# Substitutions in a nanobody against a CheY-like receiver domain

The target is a CheY-like receiver domain-containing protein from Owenweeksia hongkongensis.

Target sequence: MTHNPPIKVLYVDDEPINTTLFKINFKKHFEVILSMSGEEALAKLEANEDIDVVVSDFKMPGLNGVEFIREANEKYGQRPSVILTGFDTNKDIEEAMQDGNVNALLHKPMDKEELIETVNKCYKNFHPSL

Starting nanobody, numbered sequentially along the chain: QVQLVESGGGSAQPGGSLRLSCAVSGSDDEIDYMGWFRQAPGKQRELVARILIKKDTTNYADSVKGRFTISRDNGWNTVYLQSNSLKPEDSAVYYCNVAFYDKKKRVSILYWGQGTQVTVSS

Predicted complex (target, then binder):
Amino acid sequence: MTHNPPIKVLYVDDEPINTTLFKINFKKHFEVILSMSGEEALAKLEANEDIDVVVSDFKMPGLNGVEFIREANEKYGQRPSVILTGFDTNKDIEEAMQDGNVNALLHKPMDKEELIETVNKCYKNFHPSL
Amino acid sequence: QVQLVESGGGSAQPGGSLRLSCAVSGSDDEIDYMGWFRQAPGKQRELVARILIKKDTTNYADSVKGRFTISRDNGWNTVYLQSNSLKPEDSAVYYCNVAFYDKKKRVSILYWGQGTQVTVSS
């Protein structure tokens, strides 16, 4: 546990095995909330005003990760958001970083220590007075 | 460790000027872009100006076009915002940001400074 209280992370991924693995791998480092879709994640943000960081897969049915994050920021305010992608280049992700909606991009396969470091950096850099 | 330090904020009269600076240190990673955002009380952060490094192009918010100019030094260590013809609605905390790409780790991270206050009297 790197923070007290721990950073509260919303993890969004439409594949159940990935959400389970995320919880197992990161529950000792973060307080983890899971979602299976962008739509479910929006409901979680509405219900949990204290979510610190969003980590989302990009490619999901319905709302993709960028669409979800932009809607989340518009409806529920801005917070650091991280996109996970298996693709080398995507204009939508680049534009979302350039407009400040996406704060970090990690390419899959996800390394545990790189994700922990990225979340911590995004949290610290987004909330410098905290 | 990456550090972004803004300076040059303060008070101005309508029609006045301020020059904001942002010193960037702590990384040898590739810079994708540098920019300025602002946040007024009760509002979300909004883009003011940015430089796309590889394309060597600039973008400005419509509200500041013709009044503000973004620039950088030759060493790529400092980004500036020359803010002319200031209006009360320009009052906000101004943040610089920089996007770094770590090619080895394949991670892109956007870093924000701590902000500098600009107050234009009404």

Every structure and binding outcome here is a computed prediction, with no experimental measurement behind it.

## The CDR3 strand and the surface around target Met97

How does asparagine in place of the binder's Ser108 affect recognition of the target?

Prediction: Recognition suffers badly. In the starting design, Ser108 of CDR3 rests against target Met97 and shares a backbone hydrogen bond with Leu105, on a target strand. With asparagine, no reliable binding arrangement emerges, so there are no new contacts to inspect. A larger side chain may be hard to accommodate where the backbones meet. The starting design remains the incumbent.

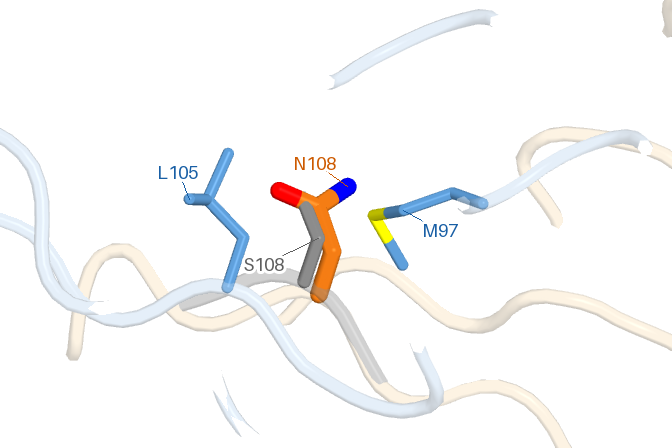
Asparagine in place of Ser108 near target Met97 and Leu105, with the old side chain gray, the new one orange and target residues blue. These views use one predicted model apiece and draw its polar contacts as dashes; the text goes by what most predictions agree on, which may be fewer bonds.

Do proline in place of the binder's Tyr33 and isoleucine in place of Leu52 tighten or loosen the modelled complex?

Prediction: They loosen it. Tyr33, in CDR1, hydrogen-bonds to the backbone of target Met97 and leans on target Gln98. Proline keeps only the Gln98 contact, while position 52, in CDR2, touches Gln98 with either side chain. Binder Gln114 also leaves target Pro128. Losing the aromatic ring is a plausible cost, but the paired substitutions cannot be separated. The incumbent stays.

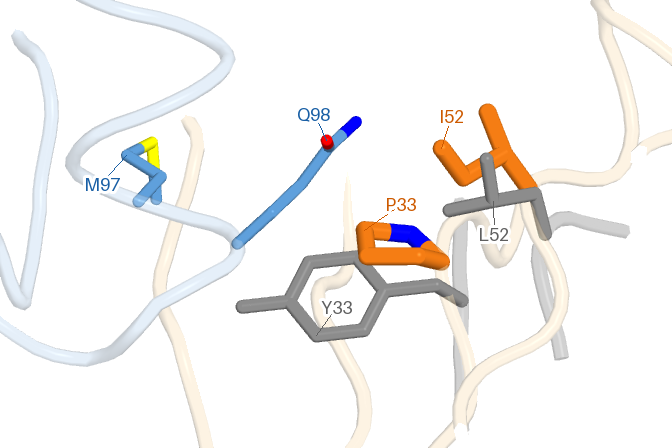
Proline in place of Tyr33 and isoleucine in place of Leu52, beside target Met97 and Gln98.

Are threonine in place of Val107 and asparagine in place of Tyr111, both in CDR3, tolerated without loss of affinity?

Prediction: No, affinity falls. Threonine still touches target Leu106, and asparagine hydrogen-bonds to target Asn125, where tyrosine had packed. Binder Phe37 and Arg45 gain contacts with target Gly100 and Gln78, respectively. However, binder Lys105 loses target Glu114 and Glu117, and binder Arg106 loses its backbone bond to target His107. The two polar replacements may unsettle the strand pairing, and neither is kept.

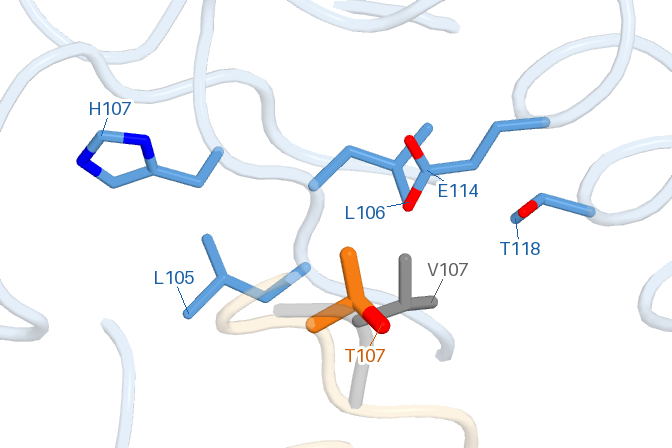
Threonine in place of Val107, among target Leu105, Leu106, His107, Glu114 and Thr118.

Do leucine in place of Asp32 and isoleucine in place of Val107 make this binder stickier?

Prediction: Yes, stickier. Asp32, in CDR1, has no consistent partner, whereas leucine reaches target Asn90 and Ile93. Isoleucine keeps valine's contact with target Leu106 and extends to Glu114. Binder Glu30 and Lys54 also engage target Asn90, and binder Ile53 makes a backbone hydrogen bond to target Glu94. Added nonpolar contact at either substituted site could explain the gain. Both substitutions enter the new incumbent.

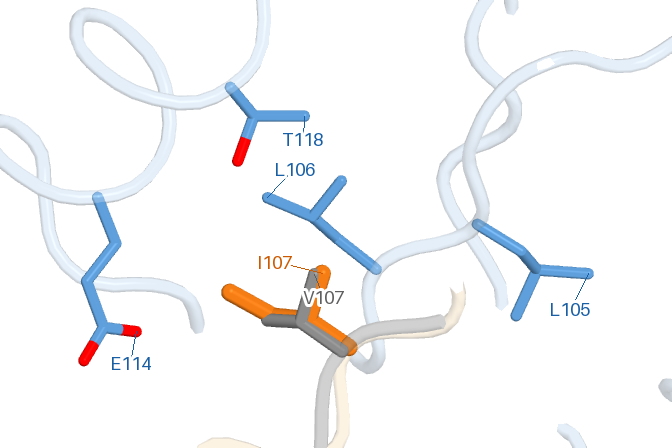
Isoleucine in place of Val107, among target Leu105, Leu106, Glu114 and Thr118.

What happens to recognition with glycine in place of both Tyr33 and Ser108 in the binder?

Prediction: It deteriorates sharply. In the incumbent, both residues touch target Met97, with Tyr33 also covering target Gln98 and Ser108 pairing with target Leu105. The candidate cannot be placed on the target with confidence. Glycine removes side-chain packing and frees the backbone, and either effect could matter at either site. The incumbent stands.

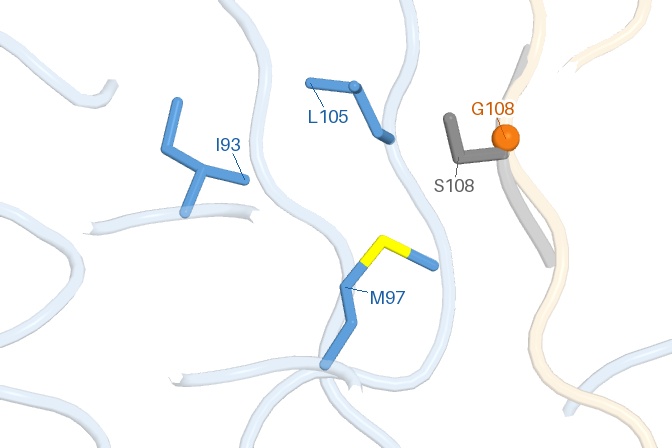
Glycine in place of Ser108, near target Ile93, Met97 and Leu105.

In the model, does phenylalanine in place of the binder's Tyr33 tighten or loosen the complex?

Prediction: It tightens the complex. Removing the hydroxyl gives up the hydrogen bond to target Met97, but the ring still lies against Met97 and Gln98 and now meets Glu94 too. Binder Arg50 gains a hydrogen bond to target Gln98, while binder Ile53 and Lys54 lose their backbone bonds to target Glu94 and Lys54 leaves target Asn90. Ring packing seems to matter more on this helix than the hydroxyl, which must shed water to enter an interface. Phe33 is carried forward.

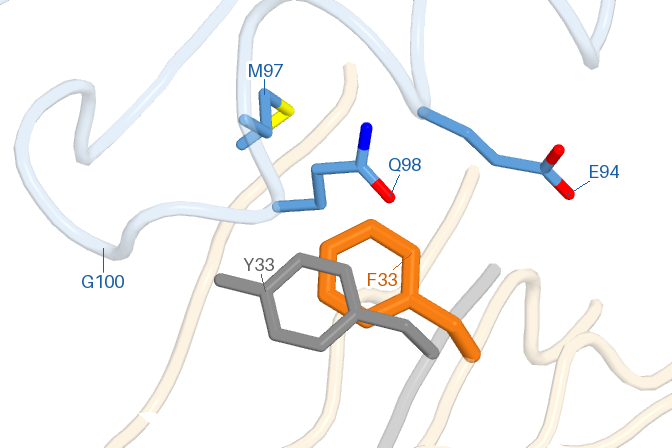
Phenylalanine in place of Tyr33, beside target Glu94, Met97, Gln98 and Gly100.

Can CDR3 take arginine in place of Tyr101 and valine in place of Leu110 without losing affinity?

Prediction: Yes, and affinity even improves. Tyr101 rests on target Ile93, whereas arginine only grazes target Thr89. Valine gives up leucine's contact with target Gly100, but keeps the packing and backbone pairing with target Asn103 and adds a hydrogen bond there.

The binder also shifts, bringing its framework residues Gln44 and Arg45 to target Gln78 and its Leu52 to target Gln98. In exchange, binder Leu32 leaves target Ile93, Phe33 leaves target Glu94, and Arg50 loses its new bond. The benefit may come from this overall reseating, which cannot be assigned to one substitution. Both join the incumbent.

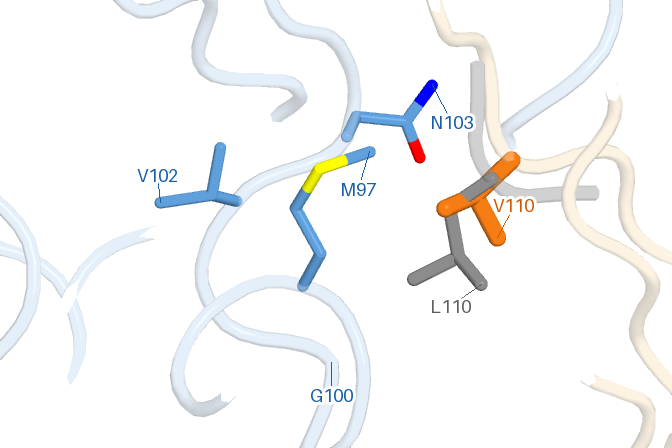
Valine in place of Leu110, near target Met97, Gly100, Val102 and Asn103.

Does arginine in place of Ser108 make the binder stickier?

Prediction: No, far less sticky. Arginine preserves serine's backbone bond to target Leu105, packs against target Met97 and Leu105, hydrogen-bonds to the backbone of target Asp88 and forms a salt bridge with target Glu94. Yet the framework loses its hold on target Gln78. Making room for a long side chain may disturb the wider fit, consistent with the asparagine result. Ser108 stays.

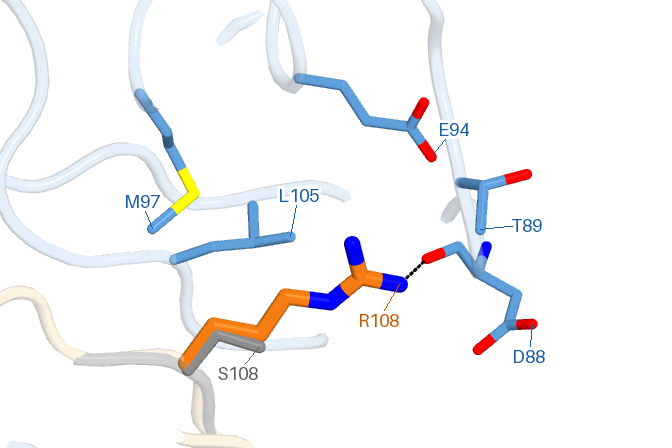
Arginine in place of Ser108, among target Asp88, Thr89, Glu94, Met97 and Leu105.

## The loops facing target Gln98

How does recognition respond to lysine in place of Leu52 and arginine in place of Lys55, both in CDR2?

Prediction: Recognition suffers. Lysine touches target Gln98 as leucine did. Binder Lys55 sits near the similarly charged target Lys91, while its replacement has no lasting contact. Binder Arg50 regains a hydrogen bond to Gln98, but the framework contacts with target Gln78 disappear. Any relief of charge repulsion apparently fails to compensate, and the incumbent is retained.

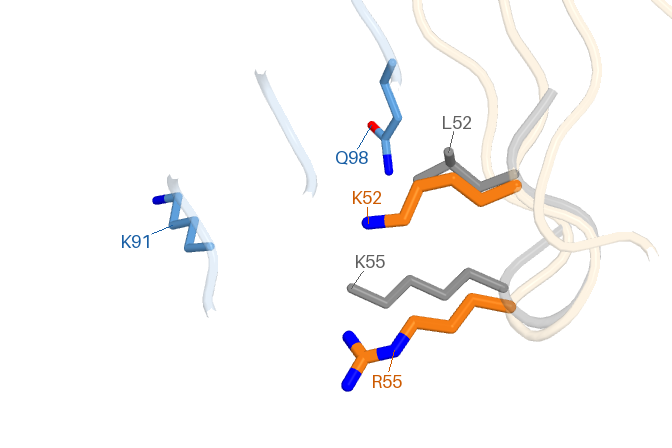
Lysine in place of Leu52 and arginine in place of Lys55, with target Lys91 and Gln98.

Is the modelled complex tighter or looser with phenylalanine in place of the binder's Leu52 and isoleucine in place of Val110?

Prediction: Much looser. Phenylalanine maintains the contact with target Gln98. Isoleucine reaches target Met97 and still pairs with target Asn103, but lacks valine's additional hydrogen bond. Binder Arg50 bonds to the Gln98 backbone and binder Tyr95 meets target His127, while the contacts with target Gln78 go. Extra bulk at one or both sites may hinder the incumbent's seating. Neither substitution is adopted.

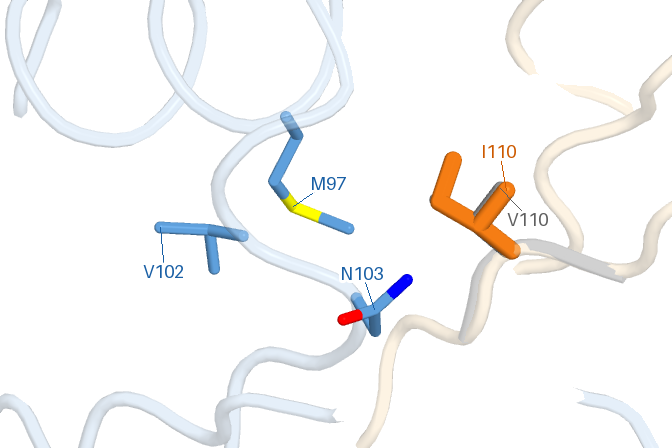
Isoleucine in place of Val110, beside target Met97, Val102 and Asn103.

Does the binder tolerate tyrosine in place of Phe33 together with aspartate in place of Tyr111?

Prediction: No, affinity drops steeply. The restored tyrosine touches target Gln98 but loses Met97. Aspartate trades aromatic packing on target Asn125 for a hydrogen bond. Binder Ile109 gains target Ala104, while Val110 stops packing against target Asn103 and Arg45 loses its bond to target Gln78. The earlier comparison at position 33 suggests that tyrosine contributes, and placing a charge at 111 may add to the cost. The incumbent holds.

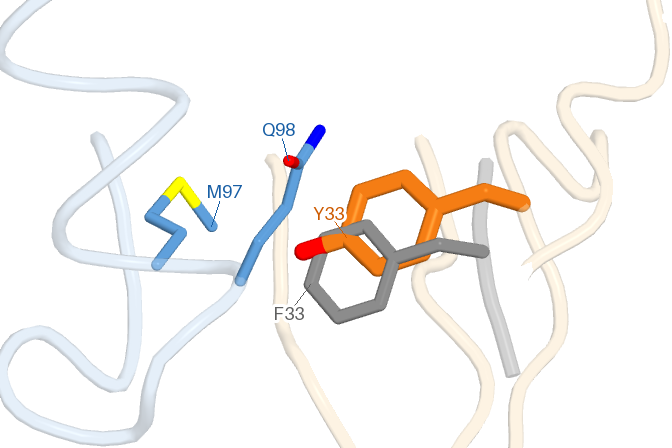
Tyrosine in place of Phe33, beside target Met97 and Gln98.

Is the binder stickier with tryptophan in place of Phe33?

Prediction: No, less sticky. Both rings lie against target Met97 and Gln98. Binder Arg50 gains a bond to the Gln98 backbone and binder Val110 reaches Met97, but binder Leu52 leaves Gln98 and the framework leaves target Gln78. The larger ring probably alters how its neighbours sit, so aromatic character alone seems insufficient. Phe33 remains.

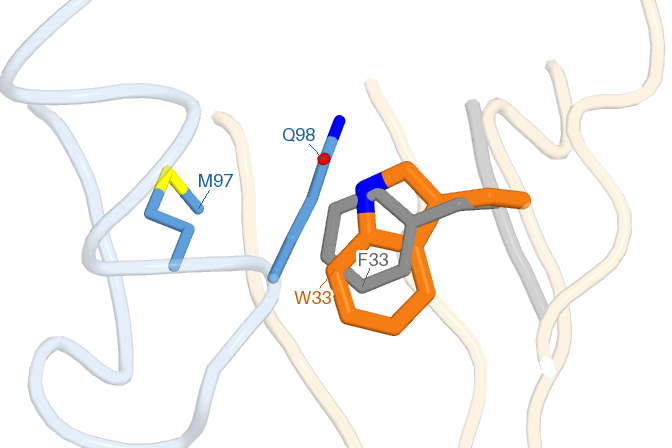
Tryptophan in place of Phe33, beside target Met97 and Gln98.

## Along CDR3

What does glutamine in place of the binder's Lys105 do to recognition?

Prediction: Recognition looks essentially the same. Either side chain merely brushes target His107. Lys105 formed a salt bridge with target Glu117 in the starting design, but that bridge is absent from the incumbent, so its charge presumably has little left to contribute. The incumbent keeps lysine.

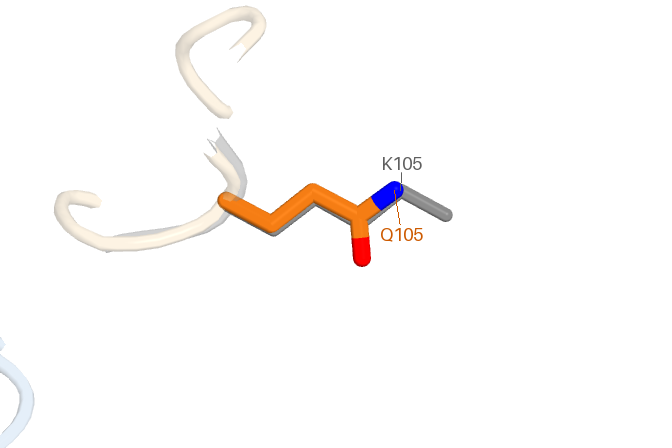
Glutamine in place of Lys105, with no target residue near enough to draw.

Do leucine in place of the binder's Phe100 and isoleucine in place of Val110 tighten or loosen the computed complex?

Prediction: They loosen it. Neither residue at position 100 contacts the target consistently. Isoleucine again adds target Met97 and gives up the extra hydrogen bond to target Asn103. Both candidates containing Ile110 fare worse, which casts suspicion on it, although it is never tested alone. The contacts do not reveal any role for position 100. The incumbent is unchanged.

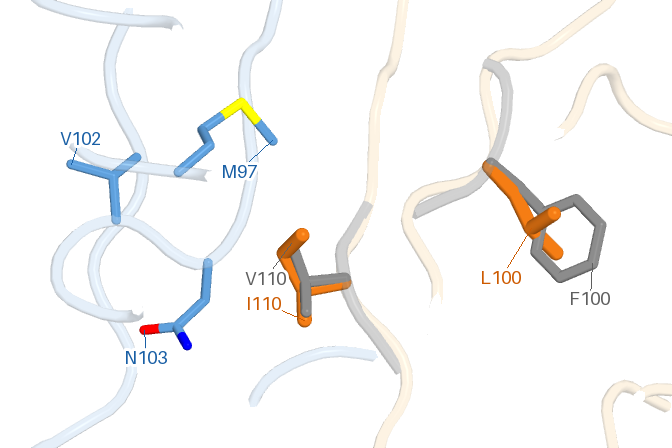
Isoleucine in place of Val110 and leucine in place of Phe100, with target Met97, Val102 and Asn103.

Is asparagine in place of both Arg106 and Tyr111 in the binder tolerated without loss of affinity?

Prediction: No, affinity declines. Arg106 packs against target Glu114, forms a salt bridge with it, and hydrogen-bonds to the backbone of target His107 and Pro109. The shorter, neutral asparagine retains only the main-chain pairing with His107. Position 111 again swaps packing on target Asn125 for a hydrogen bond, and binder Ile109 exchanges target Thr118 for Ala104 and Cys122. Losing either the arginine network or the ring could be responsible. Neither substitution is kept.

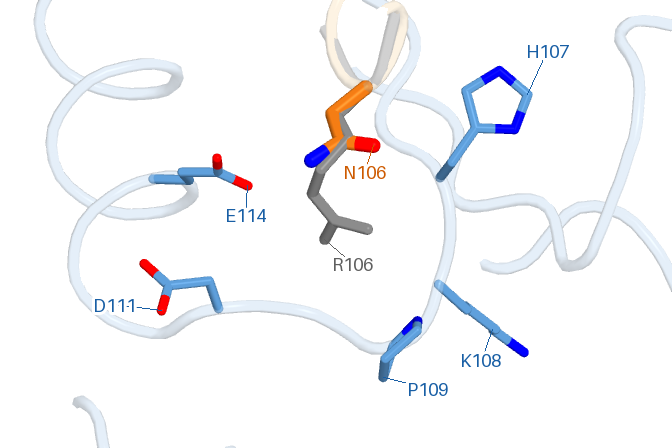
Asparagine in place of Arg106, among target His107, Lys108, Pro109, Asp111 and Glu114.

## The whole interface

The best design carries leucine in place of Asp32, phenylalanine in place of Tyr33, arginine in place of Tyr101, isoleucine in place of Val107 and valine in place of Leu110. It is predicted to bind far better than the starting nanobody, with a confidently modelled interface.

Final sequence: QVQLVESGGGSAQPGGSLRLSCAVSGSDDEILFMGWFRQAPGKQRELVARILIKKDTTNYADSVKGRFTISRDNGWNTVYLQSNSLKPEDSAVYYCNVAFRDKKKRISIVYWGQGTQVTVSS

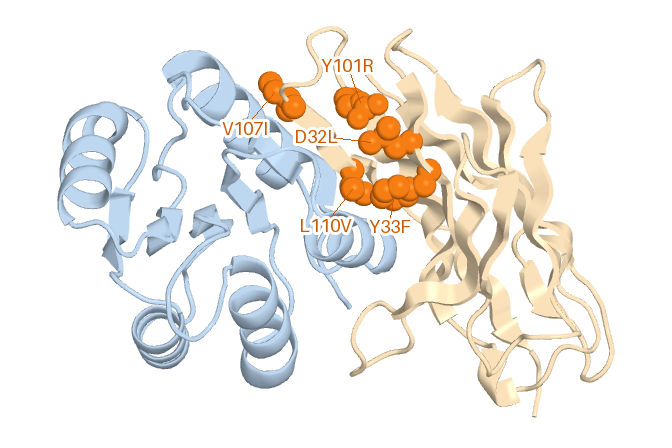
The final complex, with the target pale blue, the binder pale orange and side chains that differ from the start as orange spheres.

The predictions favor a CDR3 whose backbone at positions 106, 108 and 110 pairs with target His107, Leu105 and Asn103. The clearest preference along it is for small serine at 108. With less certainty, because those substitutions came in pairs, they favor arginine at 106 and isoleucine at 107 against target Glu114, compact valine at 110, and an aromatic ring at 111 against target Asn125.

On the target helix bearing Met97 and Gln98, they favor phenylalanine at binder position 33 over tyrosine or tryptophan, with Leu52 alongside. Framework contact with target Gln78 accompanies the best fit, though it does not guarantee an improvement.

They argue against enlarging position 108 and, more tentatively, against extra bulk at 110 or short polar residues at 111. Above all, they discourage gaining a local hydrogen bond or salt bridge at the expense of the fit across the rest of the interface.